Substitutions in a two-helix minibinder against endonuclease NucS

The starting design is a 64-residue minibinder that lays two helices across the surface of its target, endonuclease NucS. All structures and outcomes described here are computed predictions, and none has been measured in an experiment.

Target sequence: MIKKNEVAHYEEITAFIEAQLKSNFLIKKKSDISLYWKSGELTSKIKELISEHPQKCACLQAFSRNTPPLNLDIFGVVTDGKKFEIVIIEVKLRENVGLAEWSQLLGYCVVSDAKFGLLVNIDAGASSRLSNILVSEIDASKVIRIKANGKEAVHFLGLMQWNTVTKNFEYSNLGQVWSISALSEMLIGQFP

Starting design: HDDDDDDIEEERFTHRLIDAAVDAFTRAFDDASPEERGEAFEDFQETLEEIRELAAERRARRRR

Backbone model:
Amino acid sequence: MIKKNEVAHYEEITAFIEAQLKSNFLIKKKSDISLYWKSGELTSKIKELISEHPQKCACLQAFSRNTPPLNLDIFGVVTDGKKFEIVIIEVKLRENVGLAEWSQLLGYCVVSDAKFGLLVNIDAGASSRLSNILVSEIDASKVIRIKANGKEAVHFLGLMQWNTVTKNFEYSNLGQVWSISALSEMLIGQFP
Amino acid sequence: HDDDDDDIEEERFTHRLIDAAVDAFTRAFDDASPEERGEAFEDFQETLEEIRELAAERRARRRR
Repeated sequence: MIKKNEVAHYEEITAFIEAQLKSNFLIKKKSDISLYWKSGELTSKIKELISEHPQKCACLQAFSRNTPPLNLDIFGVVTDGKKFEIVIIEVKLRENVGLAEWSQLLGYCVVSDAKFGLLVNIDAGASSRLSNILVSEIDASKVIRIKANGKEAVHFLGLMQWNTVTKNFEYSNLGQVWSISALSEMLIGQFP
Repeated sequence: HDDDDDDIEEERFTHRLIDAAVDAFTRAFDDASPEERGEAFEDFQETLEEIRELAAERRARRRR
């Protein structure tokens, strides 16, 4: 029920993000990076991508076998065919979003091993408390952890407000991923 | 047995663990002094890694 109201905006949000990312990739001469968006259970949707785009998504085979089941609002696979990164986008329709919603996004990123996460609230922003945390605490939006296998993982998070009238993100976004331009630069940096 | 019901149940299990960890973390963070917040956040990250391992292992066992 509540999920259905948020779902009405998934396509417009992903279309906007994709257009901006592809434009930036083209400018930086990184047209070999492909983007694929899905909504739903992570591993089943990854298996769909591998079937649909074997040349670009075959590199996700081991990921699809080893990742916990997790239902996501929107996620994106960014791949050059050899390496990939996951972007999780959680969409909320709340008067404001707080630490609980932010922490839930981080939980999804850690559990799925997704490097990038966006918390998107429809026509509203963050609570004053969350805004203060994100301004003053870099560790809240750039999370470095040691995985069980001893390897380091990094998660970059952002908070964005979608404006349903202008069909654009608001100016006052927060966190390490404070704009789609910032996201594009971070994504480009993941691929040699 | 319906495989779709089992898959939904495993998704719900993973989400319940994450939600419980989030609830515990936000309460710990609210009660923490500025000096204690770093440890609360580290504990949260460790809990999330444990959840990832448990949920992935449980899914793998069901496929066997």

In the middle of the interface, binder residues Ile18, Val22, Phe25 and Thr26 from the first helix, and Phe44, Leu48 and Ile51 from the second, cover a target helix running from Leu99 to Val111. At one end, binder Phe29 and Phe41 reach target Ile133 and Val143, respectively. At the other, both helices meet the target loop around Pro68 and Pro69. Salt bridges line the rim. This design is the first reference, and any variant that improves on the reference replaces it.

1. Changing leucine 48 to alanine is predicted to destabilize the complex severely. In the reference, this leucine rests against target Leu106, Gly107 and Val110, whereas the variant cannot be placed reliably. Glycine leaves room on a helix surface for a partner's side chain, and a methyl group is probably too short to fill it.

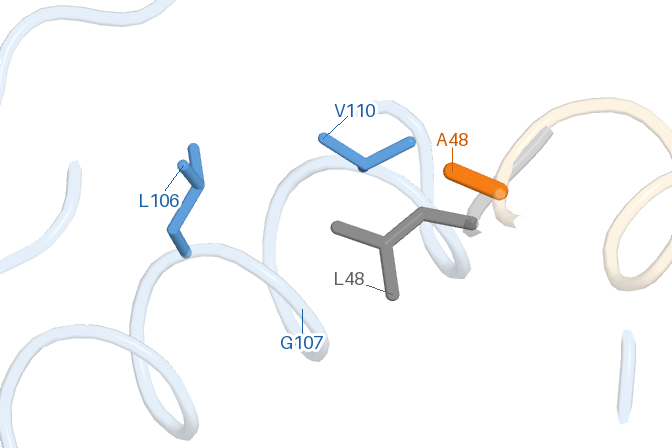
Leucine 48 to alanine, overlaid on the reference pose, with the old side chain gray, the new one orange, and target Leu106, Gly107 and Val110 blue. The close-ups each come from a single predicted structure, whose polar contacts are dashed; some don't hold up in repeat predictions, and the text doesn't count them.

2. Together, leucine 48 to phenylalanine and arginine 59 to lysine are predicted to be strongly destabilizing. No dependable pose emerges. The rigid ring may fit poorly over target Gly107, and lysine may not reproduce the arginine's salt bridge to target Glu41 and hydrogen bond to target Thr43. The two effects cannot be separated.

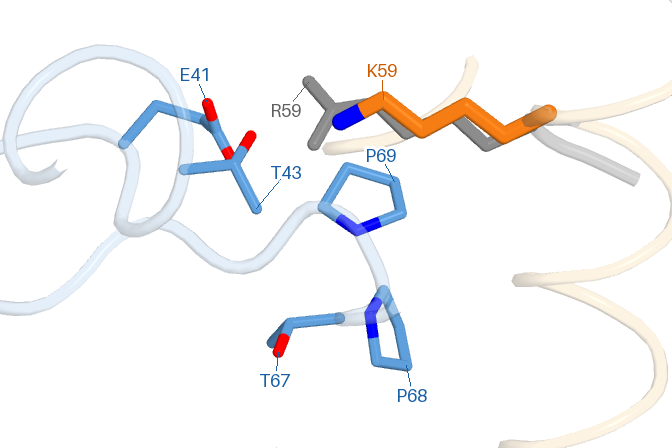
Arginine 59 to lysine, overlaid on the reference pose near target Glu41, Thr43 and Pro69.

3. Aspartate 7 to isoleucine, with alanine 56 to leucine, is predicted to stabilize the complex. Position 7 makes no lasting target contact in either form. At 56, alanine touches only target Pro68, while leucine extends along Asn66, Thr67 and Pro68. Fuller coverage of this loop is a plausible cause, although removing a charge from the binder's acidic N-terminus could also contribute. Both substitutions carry forward in the new reference.

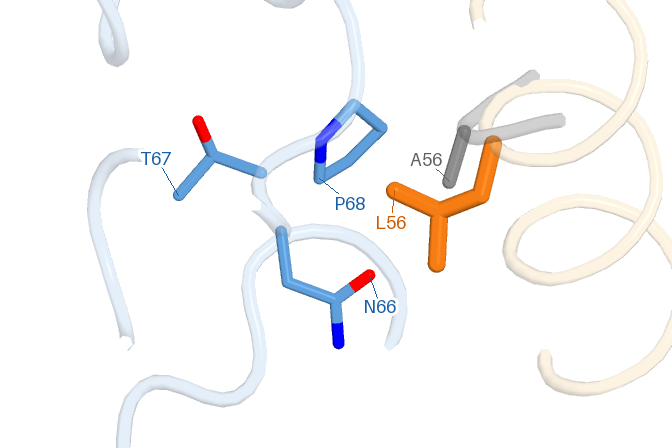
Alanine 56 to leucine beside target Asn66, Thr67 and Pro68.

4. A large destabilization is predicted for glutamate 10 to aspartate combined with alanine 55 to isoleucine. In the reference, binder Glu10 leans on target Pro69, and binder Ala55 just grazes target Pro68 and Pro69. The variant's placement is uncertain. Aspartate is shorter and less favorable in a helix, while isoleucine adds bulk beside the loop, so this trial alone leaves either suspect.

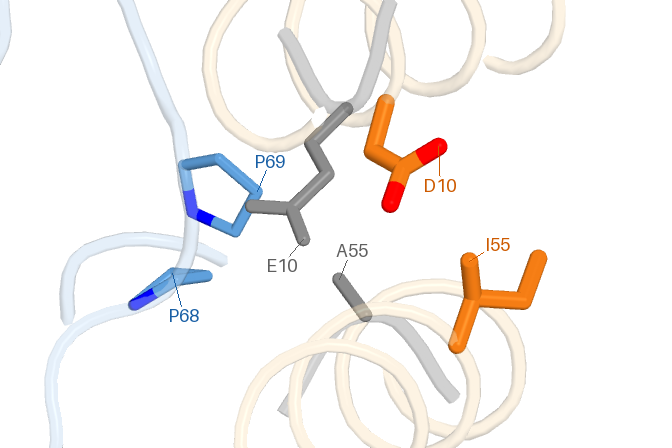
Alanine 55 to isoleucine and glutamate 10 to aspartate, overlaid on the reference pose by target Pro68 and Pro69.

5. Isoleucine 18 to glutamate, paired with glutamine 45 to methionine, is predicted to destabilize the complex greatly. The isoleucine lies against target Gly107, Tyr108 and Val111, and the glutamine against target Val143, but the variant has no trustworthy pose. Burying a carboxylate in a largely nonpolar patch seems the likelier problem, though the methionine's share is unknown.

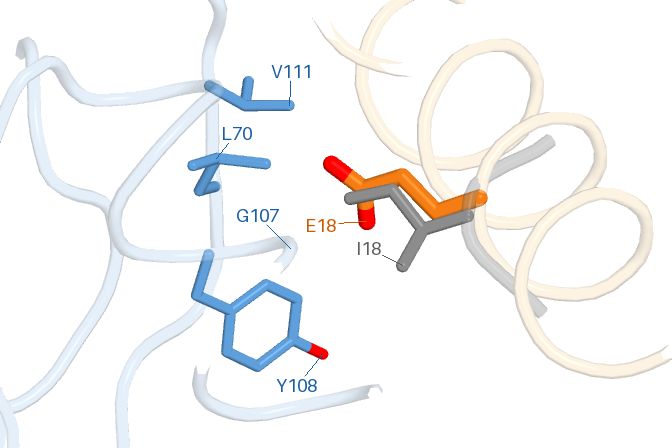
Isoleucine 18 to glutamate among target Leu70, Gly107, Tyr108 and Val111.

6. The combination of phenylalanine 25 to threonine and glutamate 49 to glutamine is predicted to destabilize the complex. Where the ring covers target Leu99 and Ser103, threonine only brushes the serine. Glutamine trades the salt bridge to target Arg145 for a hydrogen bond and gives up contacts with target Lys147 and Ala148. Farther off, binder Arg59 loses its salt bridge to target Glu41. Lost nonpolar burial and lost charge pairing could both matter.

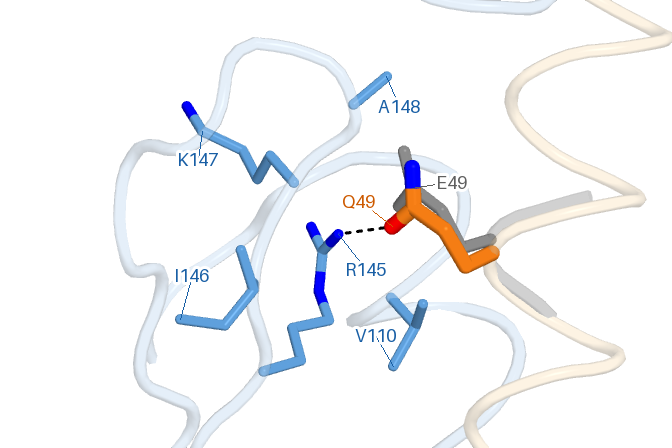
Glutamate 49 to glutamine near target Arg145, Lys147 and Ala148.

7. On its own, glutamate 49 to isoleucine is predicted to stabilize the complex. The salt bridge to target Arg145 and the hydrogen bond to the backbone of target Ala148 disappear, and isoleucine simply lies against the arginine. Elsewhere, binder Phe29 and Phe41 both pick up target Ile138, and binder Arg37 pairs with target Glu137. A rim salt bridge competes with water, so it may be worth less than this added packing. The variant becomes the reference.

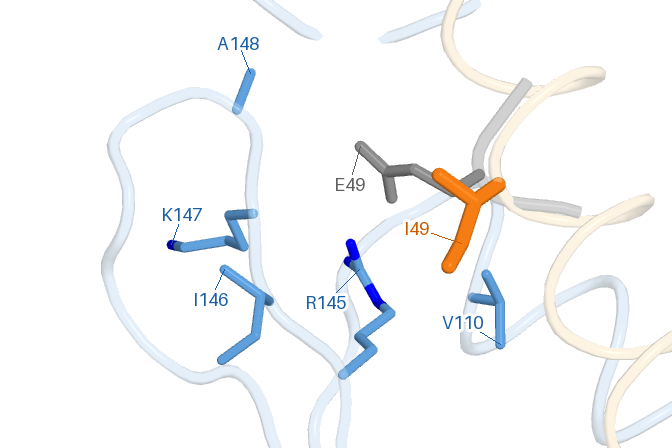
Glutamate 49 to isoleucine near target Val110, Arg145 and Ala148.

8. Phenylalanine 29 to methionine, together with leucine 48 to alanine, is predicted to destabilize the complex sharply. The reference ring touches target Leu99, Ile133 and Ile138, and the leucine covers the central target helix. With both changed, the binder finds no well-defined position. The alanine alone is very damaging in trial 1, so this says little about the methionine.

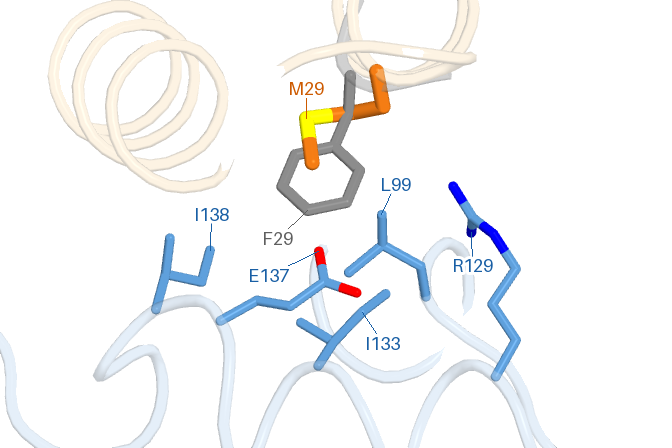
Phenylalanine 29 to methionine, overlaid on the reference pose by target Leu99, Ile133 and Ile138.

9. Glutamine 45 to valine leaves the predicted stability essentially unchanged. Either side chain rests on target Val143, which suggests that this contact does not need the amide. The reference keeps its glutamine.

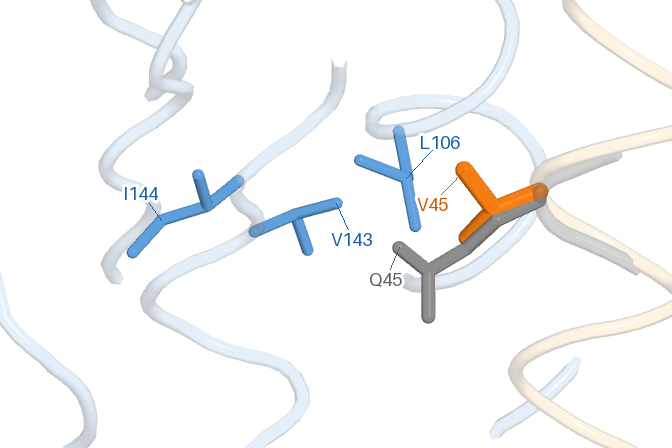
Glutamine 45 to valine beside target Leu106, Val143 and Ile144.

10. With threonine 26 to leucine and aspartate 31 to histidine, the prediction is a strongly destabilized complex. Leucine keeps the threonine's partners, target Leu99 and Ala100, and position 31 has no persistent partner before or after. Nearby, binder Val22, Phe29 and Arg37 lose target Ala100, Ile138 and Glu137, respectively. This end of the binder may be seated differently, but contacts at the substituted positions do not explain the drop.

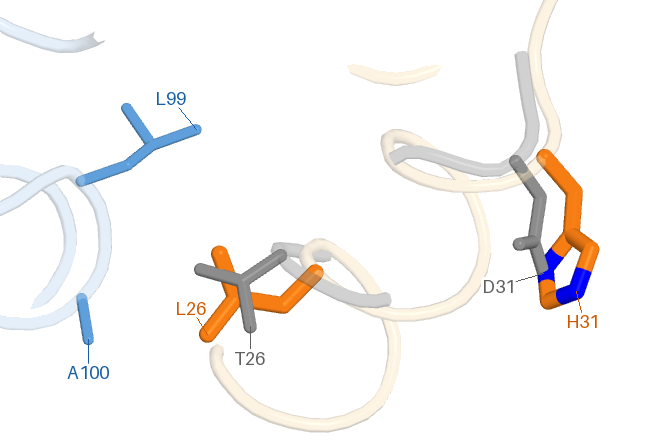
Threonine 26 to leucine and aspartate 31 to histidine, with target Leu99 and Ala100.

11. Phenylalanine 29 to methionine, now alone, is predicted to destabilize the complex. Methionine holds on to target Leu99 but no longer reaches target Ile133 or Ile138, and binder Phe41 comes away from target Leu106 and Ile138. The broad ring apparently ties this hydrophobic cluster together in a way that a slender, flexible chain cannot.

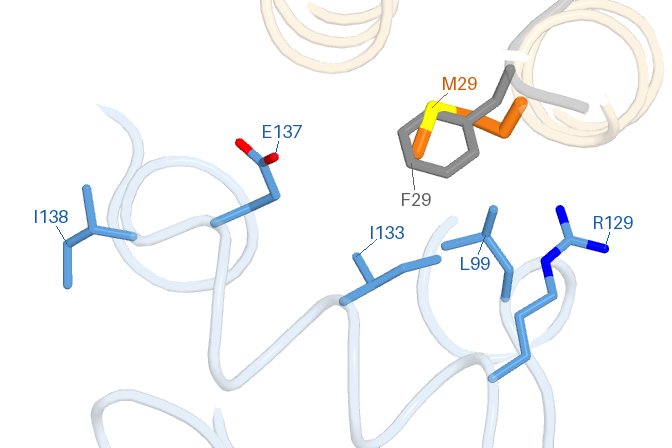
Phenylalanine 29 to methionine among target Leu99, Ile133 and Ile138.

12. Little change in stability is predicted for threonine 26 to leucine with alanine 55 to isoleucine, and neither is kept. Leucine again sits on target Leu99 and Ala100. Isoleucine makes fuller contact with target Pro68, while binder Thr14 loses its hydrogen bond to the backbone of target Pro69. Tolerance of this pair shifts suspicion toward binder His31 in trial 10 and binder Asp10 in trial 4, though neither is isolated and trial 4 uses an earlier reference.

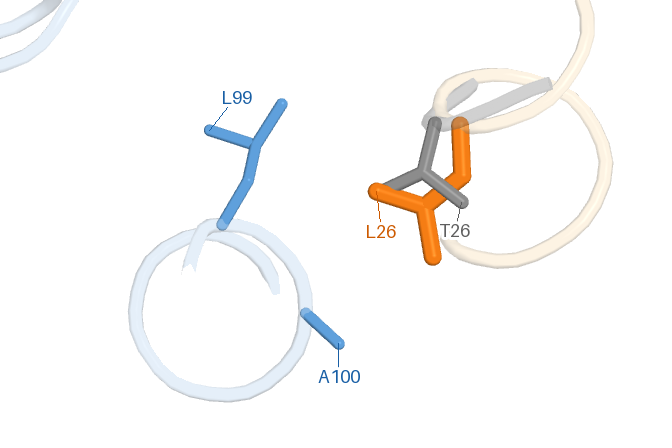
Threonine 26 to leucine against target Leu99 and Ala100.

13. Pairing threonine 26 to leucine with leucine 48 to alanine is predicted to destabilize the complex heavily. The variant has no credible docking position. The likely cause is again lost packing over target Leu106, Gly107 and Val110, which a larger side chain at binder position 26 does not make up for.

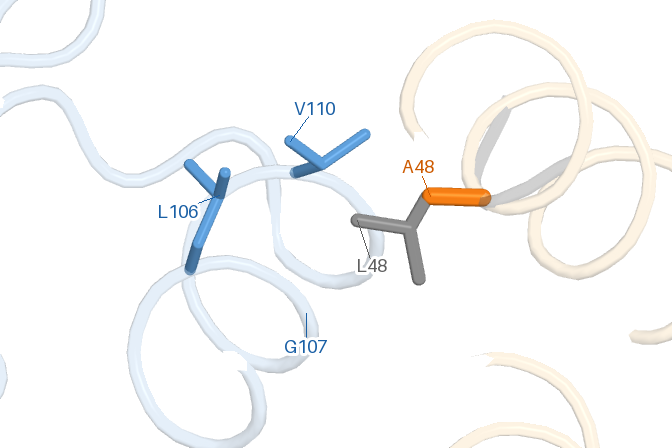
Leucine 48 to alanine, overlaid on the reference pose at target Leu106, Gly107 and Val110.

14. Arginine 37 to valine plus isoleucine 49 to valine is predicted to be about neutral, so the reference stands. Removing the arginine ends both a salt bridge with target Glu137 and a close approach to the positive target Arg129, and its replacement touches target Leu99 and Ile133. At 49, valine still lies against target Arg145. Gains and losses may roughly cancel.

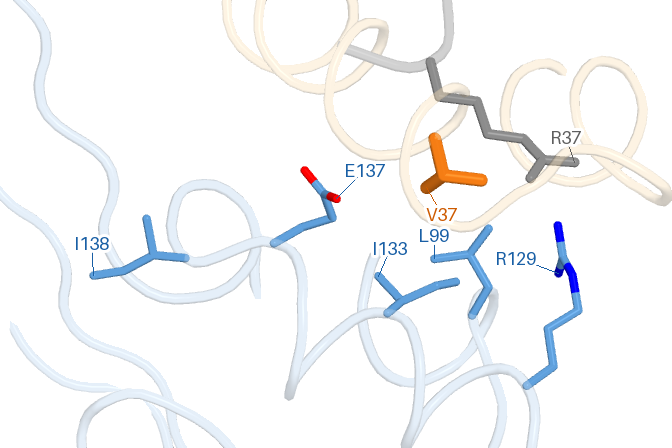
Arginine 37 to valine near target Leu99, Arg129, Ile133 and Glu137.

15. Leucine 48 to isoleucine, with leucine 56 to phenylalanine, is predicted to destabilize the complex severely. Phenylalanine meets the same target loop residues as before. Isoleucine keeps target Gly107 and Val110 but misses Leu106, which also loses contact with binder Phe41. Branching close to the backbone may give the wrong shape at 48, although a cost from the ring at 56 cannot be excluded.

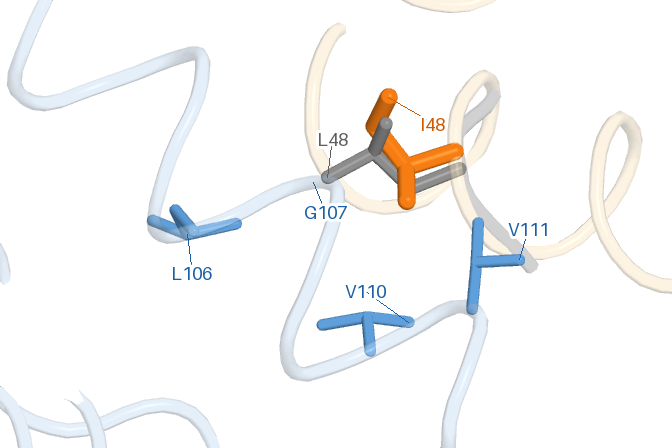
Leucine 48 to isoleucine beside target Leu106, Gly107, Val110 and Val111.

16. Predicted stability hardly moves on changing glutamate 11 to alanine. Alanine removes a negative charge near target Glu41 and still touches target Pro69. Binder His15 gains a hydrogen bond to target Tyr108, but binder Thr14 loses its bond to the target loop and binder Arg37 its salt bridge. Any relief of repulsion seems small or offset, and the substitution is not retained.

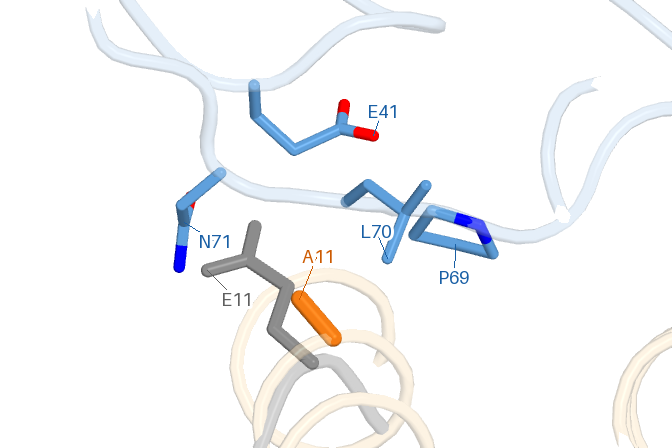
Glutamate 11 to alanine near target Glu41, Pro69 and Asn71.

17. Leucine 48 to alanine, made alone in the current reference, is predicted to be strongly destabilizing. The binder moves on the target, and alanine retains only target Val110. Binder Phe44 now meets target Gly107 while binder Ile18 leaves it, as though the helices were settling around the vacancy. The substitutions accepted since trial 1 do not make this leucine dispensable.

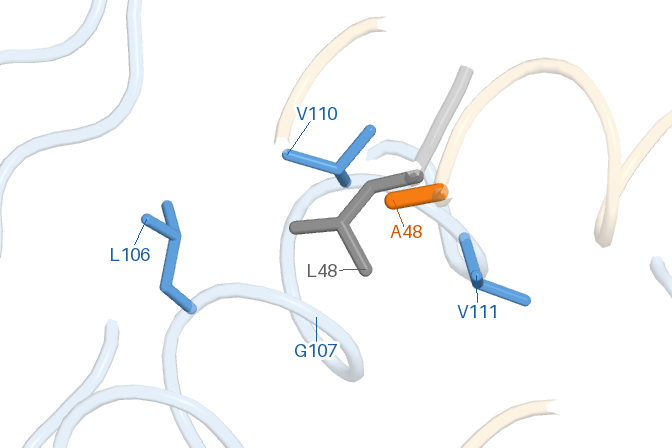
Leucine 48 to alanine facing target Leu106, Gly107, Val110 and Val111.

18. Glutamate 10 to tryptophan, alongside leucine 48 to serine, is predicted to destabilize the complex greatly. Serine makes no sustained target contact, and the binder is displaced, so that position 10 leaves target Pro69 and skims target Ile133 at the other end of the site. A small polar residue in the nonpolar center could account for this, but the tryptophan's part is unresolved.

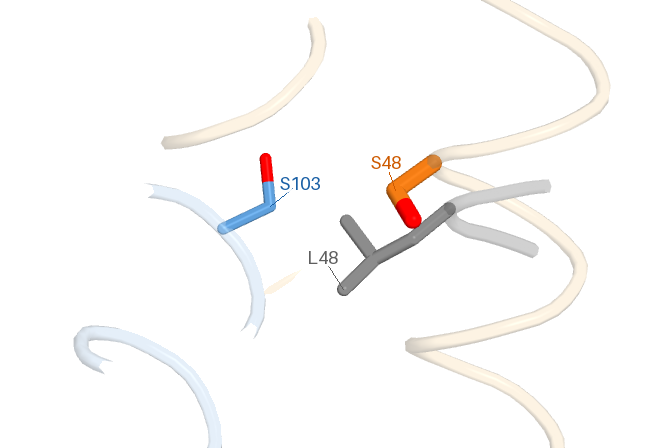
Leucine 48 to serine near target Ser103, with the reference binder overlaid on the variant's pose.

The best design overall is the one from trial 7, carrying aspartate 7 to isoleucine, glutamate 49 to isoleucine and alanine 56 to leucine. Its interface is modelled with confidence, and its complex is predicted to be far more stable than that of the starting design.

Final design: HDDDDDIIEEERFTHRLIDAAVDAFTRAFDDASPEERGEAFEDFQETLIEIRELALERRARRRR

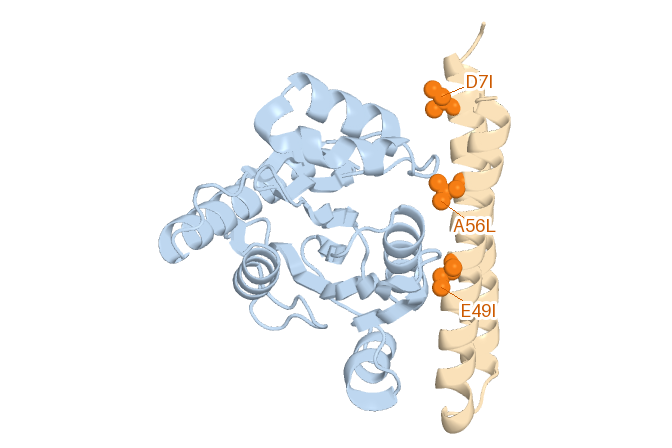
The whole final complex, with the target pale blue, the binder pale orange, and the side chains that differ from the start as orange spheres.

For this target, the predictions favor a closely fitted hydrophobic center over the helix bearing target Gly107. Binder position 48 is the clearest case: leucine suits it, alanine is very costly, and variants containing serine, isoleucine or phenylalanine also fare badly, though each has a second substitution. Binder position 29 prefers phenylalanine to methionine for spanning target Leu99, Ile133 and Ile138. Paired substitutions also argue, less directly, for a nonpolar side chain at binder position 18 and a large ring at 25.

Around the rim, the predictions favor aliphatic packing, with isoleucine at binder position 49 against target Arg145 and probably leucine at 56 along the target's Asn66 to Pro68 loop, a gain seen together with binder Ile7. Binder positions 11, 26, 37, 45 and 55 each accept a substitution in at least one setting, without clear benefit. Binder Glu10, Asp31 and Arg59 are prudent to keep, since each is replaced only in a strongly disfavored pair. Above all, the predictions argue against shrinking, reshaping or charging the side chains that cover the central target helix.